# Changing a nanobody's interface with an AtuA-like protein

The target was an AtuA-like ferredoxin-fold domain-containing protein from Bacillota.

Target sequence: MARVALRGYCQVRSGDKGDTLDLTVFAPNDGFYRALEEQLTPAAVLEHFRGLARGPAEVYPLPRVRGIKIVLRNALGGGGPASLRLDAQGKSLAAAMLRMTVEVPDEVLAATPFMRPPRAVLQAPGE

Starting nanobody, numbered sequentially along the chain: QVQLQESGGGLVQAGGSLRLSCAASGTISRDSIMGWYRQAPGKERELVASIVSNHITRYADSVKGRFTISRDNAKNTVYLQMNSLKPEDTAVYYCAVILYPRYTSYDPKEYWGQGTQVTVSS

Folding the sequences together gives this model.
Amino acid sequence: MARVALRGYCQVRSGDKGDTLDLTVFAPNDGFYRALEEQLTPAAVLEHFRGLARGPAEVYPLPRVRGIKIVLRNALGGGGPASLRLDAQGKSLAAAMLRMTVEVPDEVLAATPFMRPPRAVLQAPGE
Amino acid sequence: QVQLQESGGGLVQAGGSLRLSCAASGTISRDSIMGWYRQAPGKERELVASIVSNHITRYADSVKGRFTISRDNAKNTVYLQMNSLKPEDTAVYYCAVILYPRYTSYDPKEYWGQGTQVTVSS
């Protein structure tokens, strides 16, 4: 078992409606999906997003598309120019989702290509 | 039903260390938050530290860098290592477990220990 961030392995799509945020995490294969289904629990998600969304959280497995849909209620934002804040909030929460970590069996991780994240020229080599 | 048994409290001099333990009996799912709260005389109970899945931790600002929470899922036990103790850390420390349903954080069930006294002399 190795603990890895989702970034580079999973894709995340976000949507939002009012103060409710909708995140769907897509696994690259069945083994990685089983890790997500086991570990992206309401407790883990709620605590990871503390300060960005107060919850409650709802988690919906979507096994046929290797997806986990996560609904976060009472997200920060709303009122005034809320559409701009909600758009930035959605992108922020998607980035935060990708920073979550999961434990993955070594054989699954070895079979899963890693997509190198973008980097700025001034960052350390090998990021 | 979850029952919590705390241990490790006591009297210690300022600058000293204590390690609190809390063993849970009964069924604890991976969907639980385990943690420590404290209540000093005349004050409201406050979160000290919490942990989910052995790695998602939260600390009160007053204890960051001094206290470390850890969890042994095989033993259903949570630990609080308290270093560099100060007189203001004197309180009754309560172990808590919050259980969520599998797919939502609605209607959590909360379980509390009886508390263990920690007294830090100056």

Every structure and every effect on binding described here was predicted by computation, not measured.

## CDR3 and its neighbouring loops

Trial 1 made four changes to the nanobody: Asp31Asn, Arg102Phe, Ser105Asp and Tyr106Asn. Predicted affinity decreased sharply, and no reliable complex emerged. In the starting design, Ser105 hydrogen-bonded to the backbone of target Ala57, while Tyr106 lay against target Pro56 and Glu58 and hydrogen-bonded to Glu58 and Arg73. Asparagine lacks tyrosine's reach and broad ring, but any of the changes could have contributed. The starting design remained the current lead.

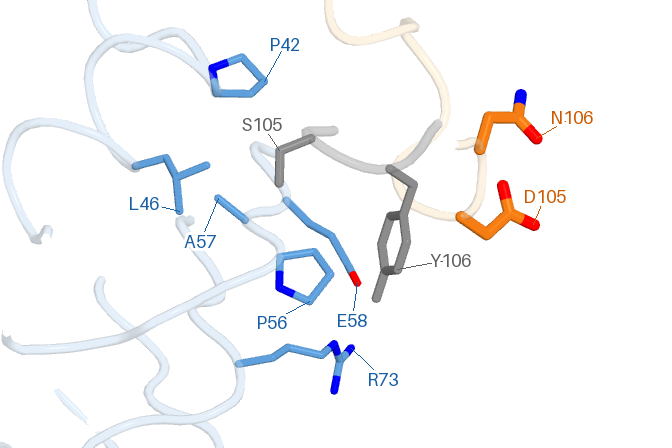
Tyr106Asn and Ser105Asp laid onto the earlier pose, with old side chains gray, new ones orange and target residues, including Ala57, Glu58 and Arg73, blue. Dashes in these pictures mark polar contacts in a single prediction; a bond that most other predictions lack is treated as absent in the text.

Trial 2 paired Arg58Glu with Tyr106Gly, and the variant was far less likely to bind, by the model. Arg58 in CDR2 had rested against target Arg50, so a negative charge there might have replaced repulsion with attraction. Glycine, however, removed the entire side chain at 106. The variant could not be placed with confidence, leaving the glutamate's own effect unknown.

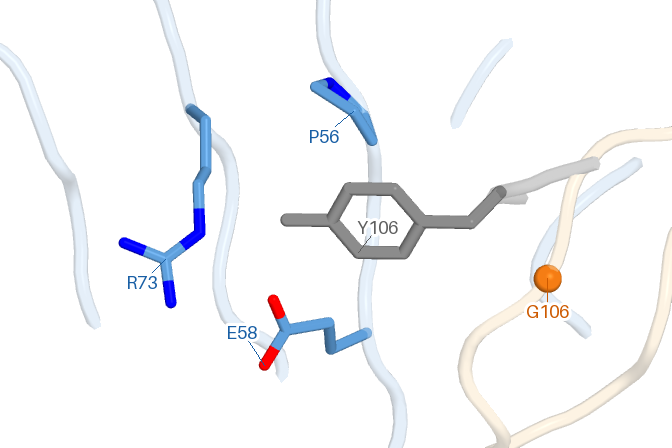
Tyr106Gly laid onto the earlier pose, beside target Pro56, Glu58 and Arg73.

Trial 3 tested Val52Trp alone, and computed binding went down steeply. This CDR2 valine had fitted against Ala43, Ala44 and Glu47 on a target helix. Alanines let a partner approach a helix closely, so there was probably no room for tryptophan's large indole ring.

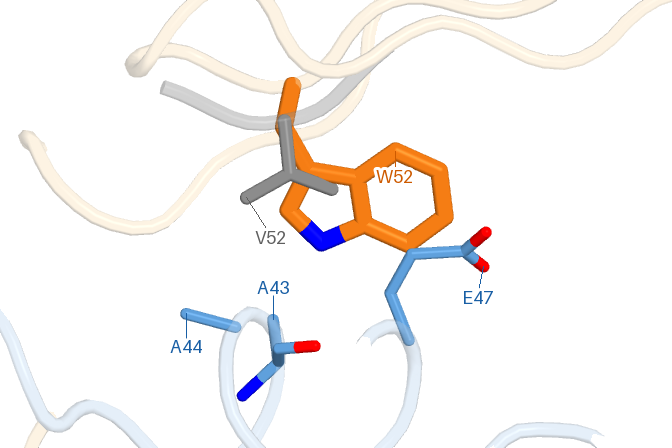
Val52Trp beside target Ala43, Ala44 and Glu47.

With Ser105Ala in trial 4, the nanobody was predicted to bind far worse. Serine had held the backbone of target Ala57 through both its own backbone and its side chain. Alanine has the same backbone groups but no hydroxyl. Since this small deletion left no dependable binding arrangement, the hydroxyl appeared to be an important anchor for CDR3.

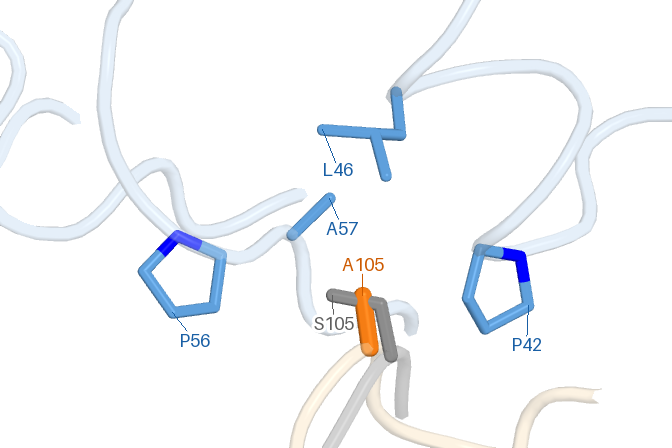
Ser105Ala among target Pro42, Leu46, Pro56 and Ala57.

Trial 5 combined Asp31Asn, Leu99Asp, Thr104Pro and Tyr106Ser. The modelled interface deteriorated severely. Asp31 had leaned on target Thr41, Leu99 had made no lasting contact, and Thr104 had only grazed the target. Losing the ring at 106 was one plausible cause, though a new charge at 99 or a rigid proline at 104 could also have reshaped CDR3.

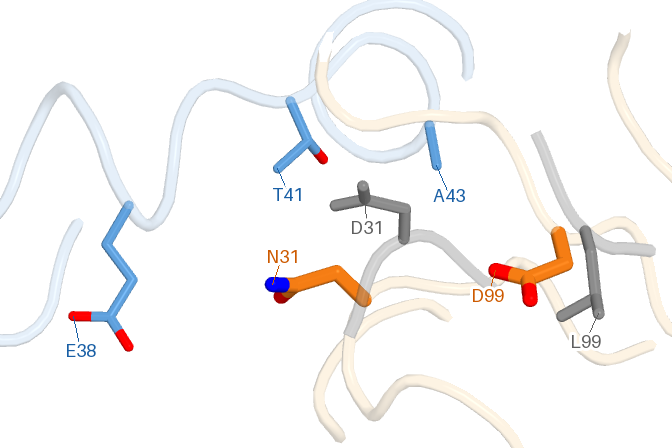
Asp31Asn and Leu99Asp with target Glu38, Thr41 and Ala43.

Trial 6 introduced Arg30Phe, Arg58His, Tyr103Asn and Ser105Ala, and predicted affinity decreased greatly. Arg30 in CDR1 had formed a salt bridge with target Glu38, which phenylalanine cannot do. Tyr103 had covered target Val59 and Pro61, a nonpolar patch poorly suited to asparagine. Ser105Ala had already been very damaging alone, so the result said little about the other changes.

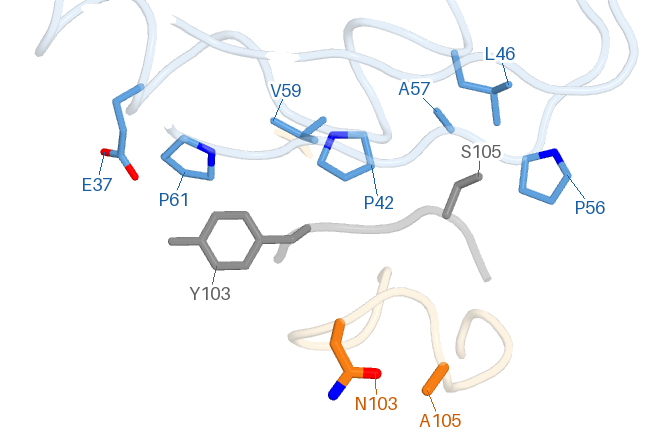
Tyr103Asn and Ser105Ala laid onto the earlier pose, near target Ala57, Val59 and Pro61.

In trial 7, Ile56His and Tyr106Phe made the nanobody much less likely to bind, by the model. Ile56 in CDR2 had nestled against target Ala44 and Glu47, where histidine would be flatter and more polar. Phenylalanine kept the ring at 106 but lacked the hydroxyl that had bonded to target Glu58 and Arg73. Either loss might have explained why no convincing complex formed.

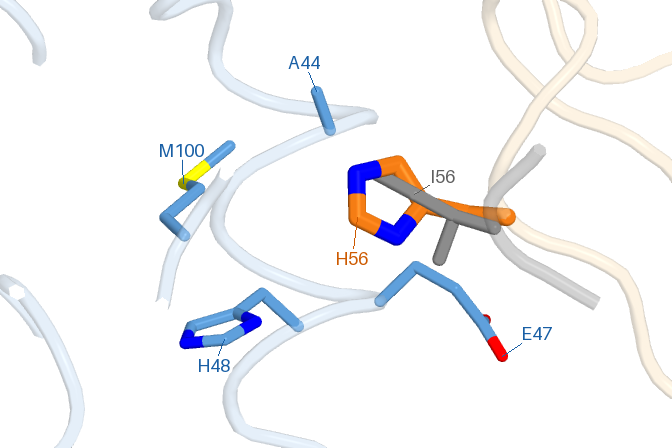
Ile56His near target Ala44, Glu47, His48 and Met100.

Trial 8 brought together Ile56Leu, Arg58Phe, Arg102Gln and Tyr103Leu. Computed binding went down by a wide margin, leaving no trustworthy structure to inspect. The leucines kept nonpolar surface at 56 and 103, but one branched differently from isoleucine and the other replaced a flat ring over target Val59 and Pro61. Shape may have mattered, although the four effects could not be separated.

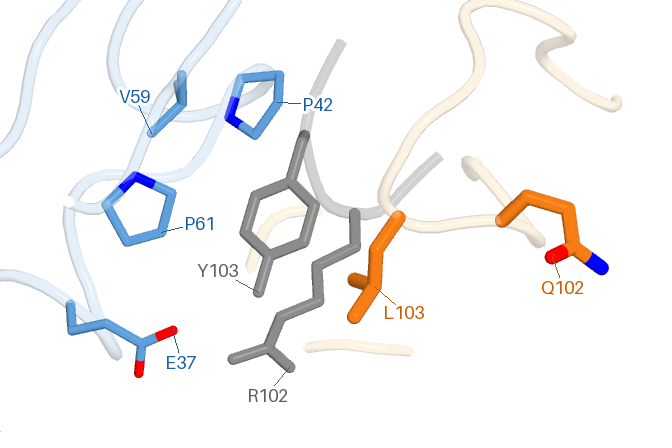
Tyr103Leu and Arg102Gln laid onto the earlier pose, with target Glu37, Pro42, Val59 and Pro61.

## Around target Glu37, Glu38 and Arg3

Trial 9 made the single change Arg102Pro, and the variant was predicted to bind worse. Arg102 had only brushed target Glu37 and Pro42, and proline still brushed Pro42. Elsewhere, however, the salt bridge from nanobody Arg30 to target Glu38 disappeared. Proline may have shifted the loops by restricting the backbone, or the positive charge may have been useful near these glutamates.

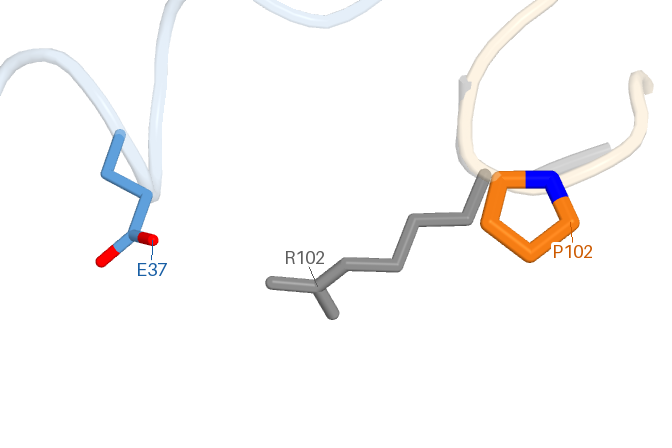
Arg102Pro beside target Glu37.

After Arg30Val and His55Tyr in trial 10, the modelled interface deteriorated drastically. His55 in CDR2 had rested on target Arg3 and hydrogen-bonded to Arg3 and Thr101. The longer tyrosine probably could not reproduce that geometry, and valine at 30 offered no charge to target Glu38. Which mattered more remained unclear.

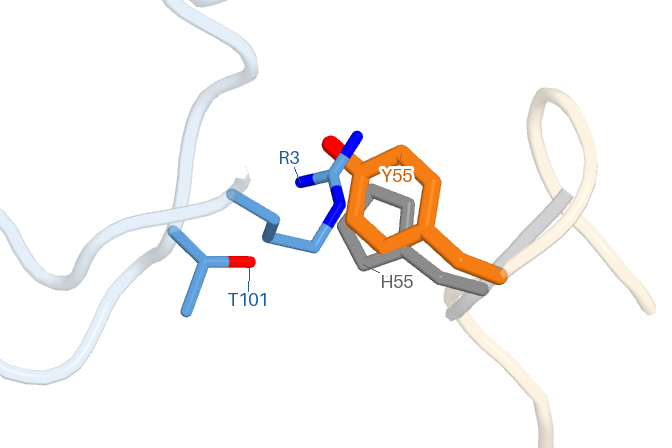
His55Tyr with target Arg3 and Thr101.

Trial 11 paired Ser53Arg with Tyr103Phe, and predicted affinity stayed about the same. Ser53 had scarcely reached target Arg3, whereas arginine formed a salt bridge with target Glu38 and lay against Gln39. Phe103 kept the backbone hydrogen bond to target Val59 and the packing on Pro61, but no longer packed against Val59.

Nearby, nanobody Asn54 took over from His55 in hydrogen-bonding to target Arg3, while Ile33 and Ser50 gained contacts with target Ala43 and Glu47, respectively. Gains and losses may have cancelled, and neither change was carried forward.

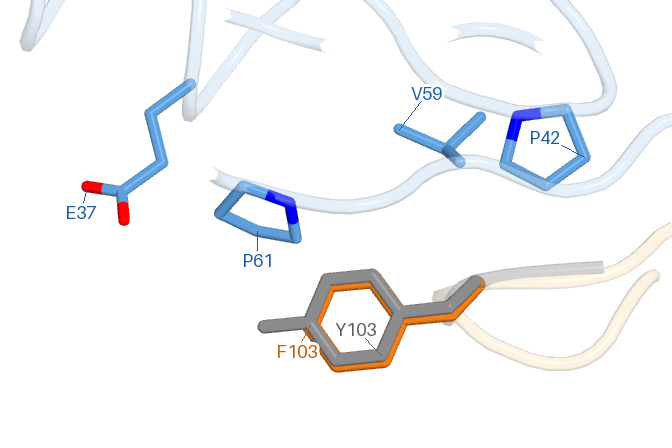
Tyr103Phe among target Glu37, Pro42, Val59 and Pro61.

## Along the target helix from Pro42 towards Arg50

Trial 12 combined Ile56Phe, Pro101Tyr, Tyr103Arg and Ser105Asn, giving a design far less likely to bind, by the model. It put a bulkier residue against the target helix, removed a proline that may have shaped CDR3, brought charge to target Val59 and Pro61, and replaced the hydroxyl at 105. Without a credible complex, no single cause stood out.

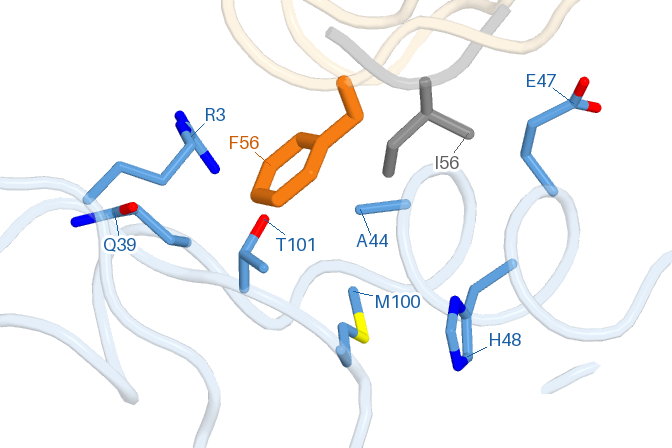
Ile56Phe with surrounding target residues, including Ala44, Glu47, His48 and Met100.

Trial 13 tested Tyr100Val, and computed binding went down heavily. This CDR3 tyrosine had pressed against target Ala43 and Leu46. Valine is hydrophobic but much shorter, so it probably could not span the distance to the helix or support the loop in the same way.

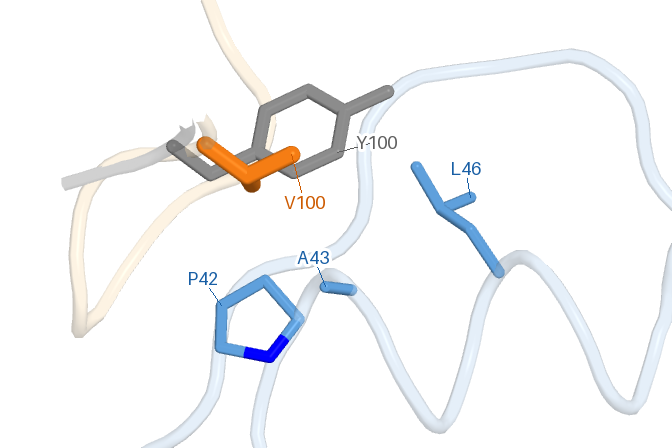
Tyr100Val facing target Pro42, Ala43 and Leu46.

With Arg58Ser in trial 14, the nanobody was predicted to bind better. Arginine had held a positive charge close to target Arg50, whereas serine hydrogen-bonded to target Glu47 through its backbone and side chain. Nanobody Ser50 also bonded to that glutamate, nanobody Leu47 settled against target Arg50, and Ile33 met target Ala43. Removing bulk and repulsion plausibly let this face sit closer. The variant became the current lead.

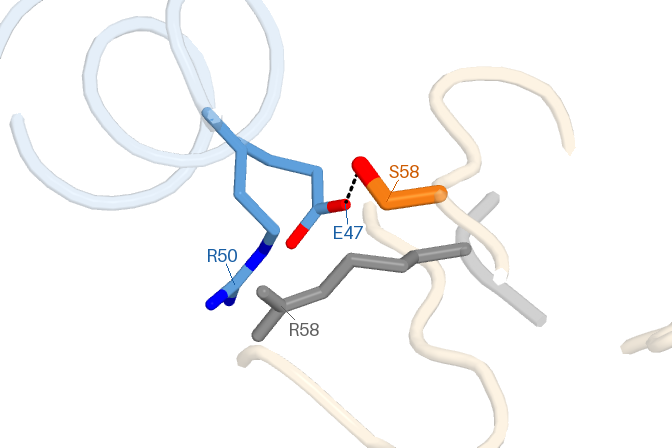
Arg58Ser beside target Glu47 and Arg50.

## Between the target helix and the Ala57 strand

Trial 15 applied Asp31Asn, Ser32Asn, Ser58Arg and Tyr103Trp to the current lead, and the modelled interface improved. Asn31 kept the contact with target Thr41, added Pro42 and hydrogen-bonded to the backbone of Ala43, which Asn32, like the serine before it, only skimmed. Trp103 retained the backbone bond to target Val59 and the packing on Val59 and Pro61. It also lay against target Glu37, to which Tyr103 had hydrogen-bonded in the current lead.

Restoring Arg58 brought back the like-charge pairing with target Arg50. The contacts recently gained by nanobody Leu47 and Ser50 vanished, as did that of Tyr100 with target Leu46. The fit at 31 or 103 may have outweighed these costs, but no change was isolated. All four were carried forward.

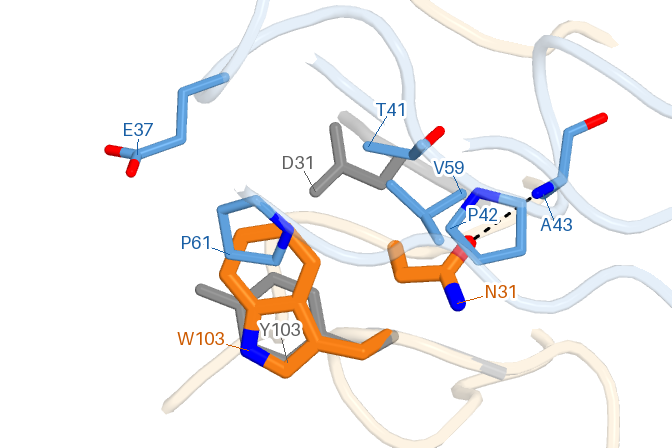
Tyr103Trp and Asp31Asn with target Glu37, Thr41, Pro42, Ala43, Val59 and Pro61.

Trial 16 added Ile33Leu and Ser105Thr, and predicted affinity increased. Threonine preserved serine's hydrogen bonds to target Ala57 and, with its extra methyl group, also packed against target Pro42 and Leu46. Leu33 lost isoleucine's contact with target Ala43, and Val52 drew away from target Glu47. Filling nonpolar space while keeping the hydroxyl seemed the likelier source of the gain, though threonine was not tested alone. This design became the current lead.

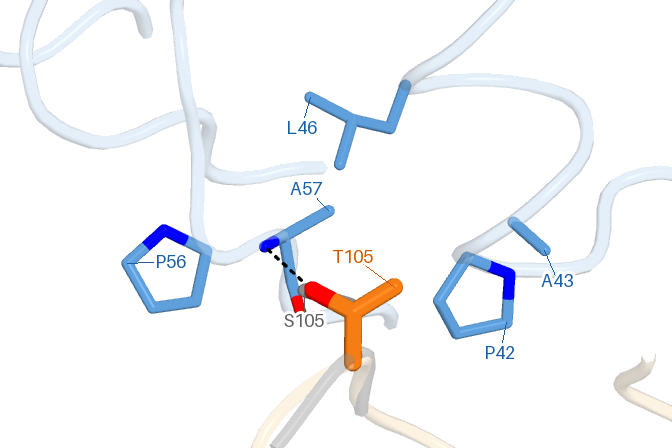
Ser105Thr among target Pro42, Ala43, Leu46, Pro56 and Ala57.

Trial 17 introduced Asn31Tyr, Asn32Leu, Arg58Asp and Thr105Phe. Computed binding went down sharply, and the nanobody's placement became uncertain. Phenylalanine removed the hydroxyl at 105 and probably crowded target Pro42 and Leu46, while tyrosine at 31 may have broken the bond to target Ala43. Any benefit from aspartate near target Arg50 was impossible to discern, and the changes were dropped.

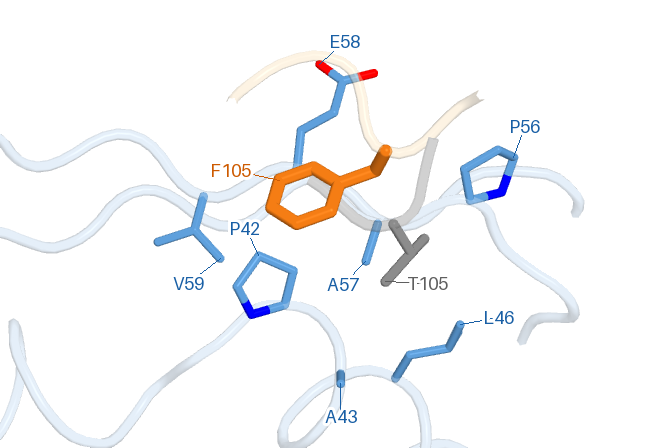
Thr105Phe laid onto the earlier pose, near target Pro42, Leu46 and Ala57.

## The interface as a whole

The best design came from trial 16 and was predicted to bind far better than the start. It carried Asp31Asn, Ser32Asn, Ile33Leu, Tyr103Trp and Ser105Thr, with position 58 back at arginine.

Final sequence: QVQLQESGGGLVQAGGSLRLSCAASGTISRNNLMGWYRQAPGKERELVASIVSNHITRYADSVKGRFTISRDNAKNTVYLQMNSLKPEDTAVYYCAVILYPRWTTYDPKEYWGQGTQVTVSS

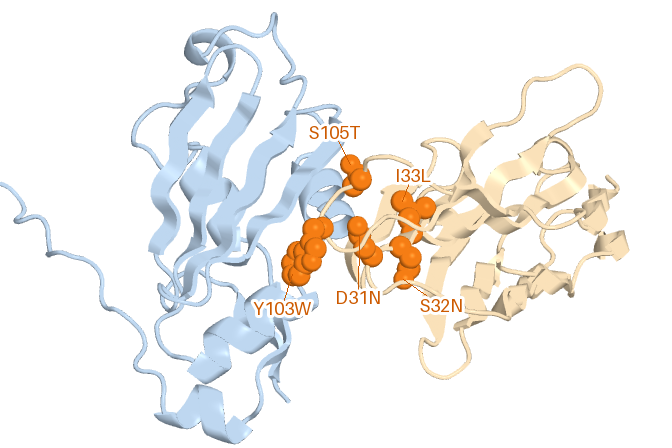
The final complex, with the target pale blue, the nanobody pale orange and side chains that differ from the start as orange spheres.

The predictions favored a CDR3 that paired its backbone with target Ala57 and Val59. Position 105 called for a small hydroxyl-bearing side chain, with threonine also reaching target Pro42 and Leu46. Position 103 suited an aromatic ring over target Val59 and Pro61, tryptophan in the best design. Tyr106 covered target Pro56 and bonded to Glu58, and every variant replacing it fared far worse, though always alongside other changes.

Against the target helix, the model favored compact Val52, the long ring of Tyr100 and, on evidence from combined changes, Ile56 and a hydrogen-bonding Asn31. His55 bonded to target Arg3 and Thr101, while Arg30 ended up packed against target Glu38. Serine was preferred to arginine at 58 in the only direct comparison, although the best design tolerated arginine.

The clearest things to avoid, by these predictions, were great bulk at 52, a short side chain at 100, proline at 102 and loss of the hydroxyl at 105.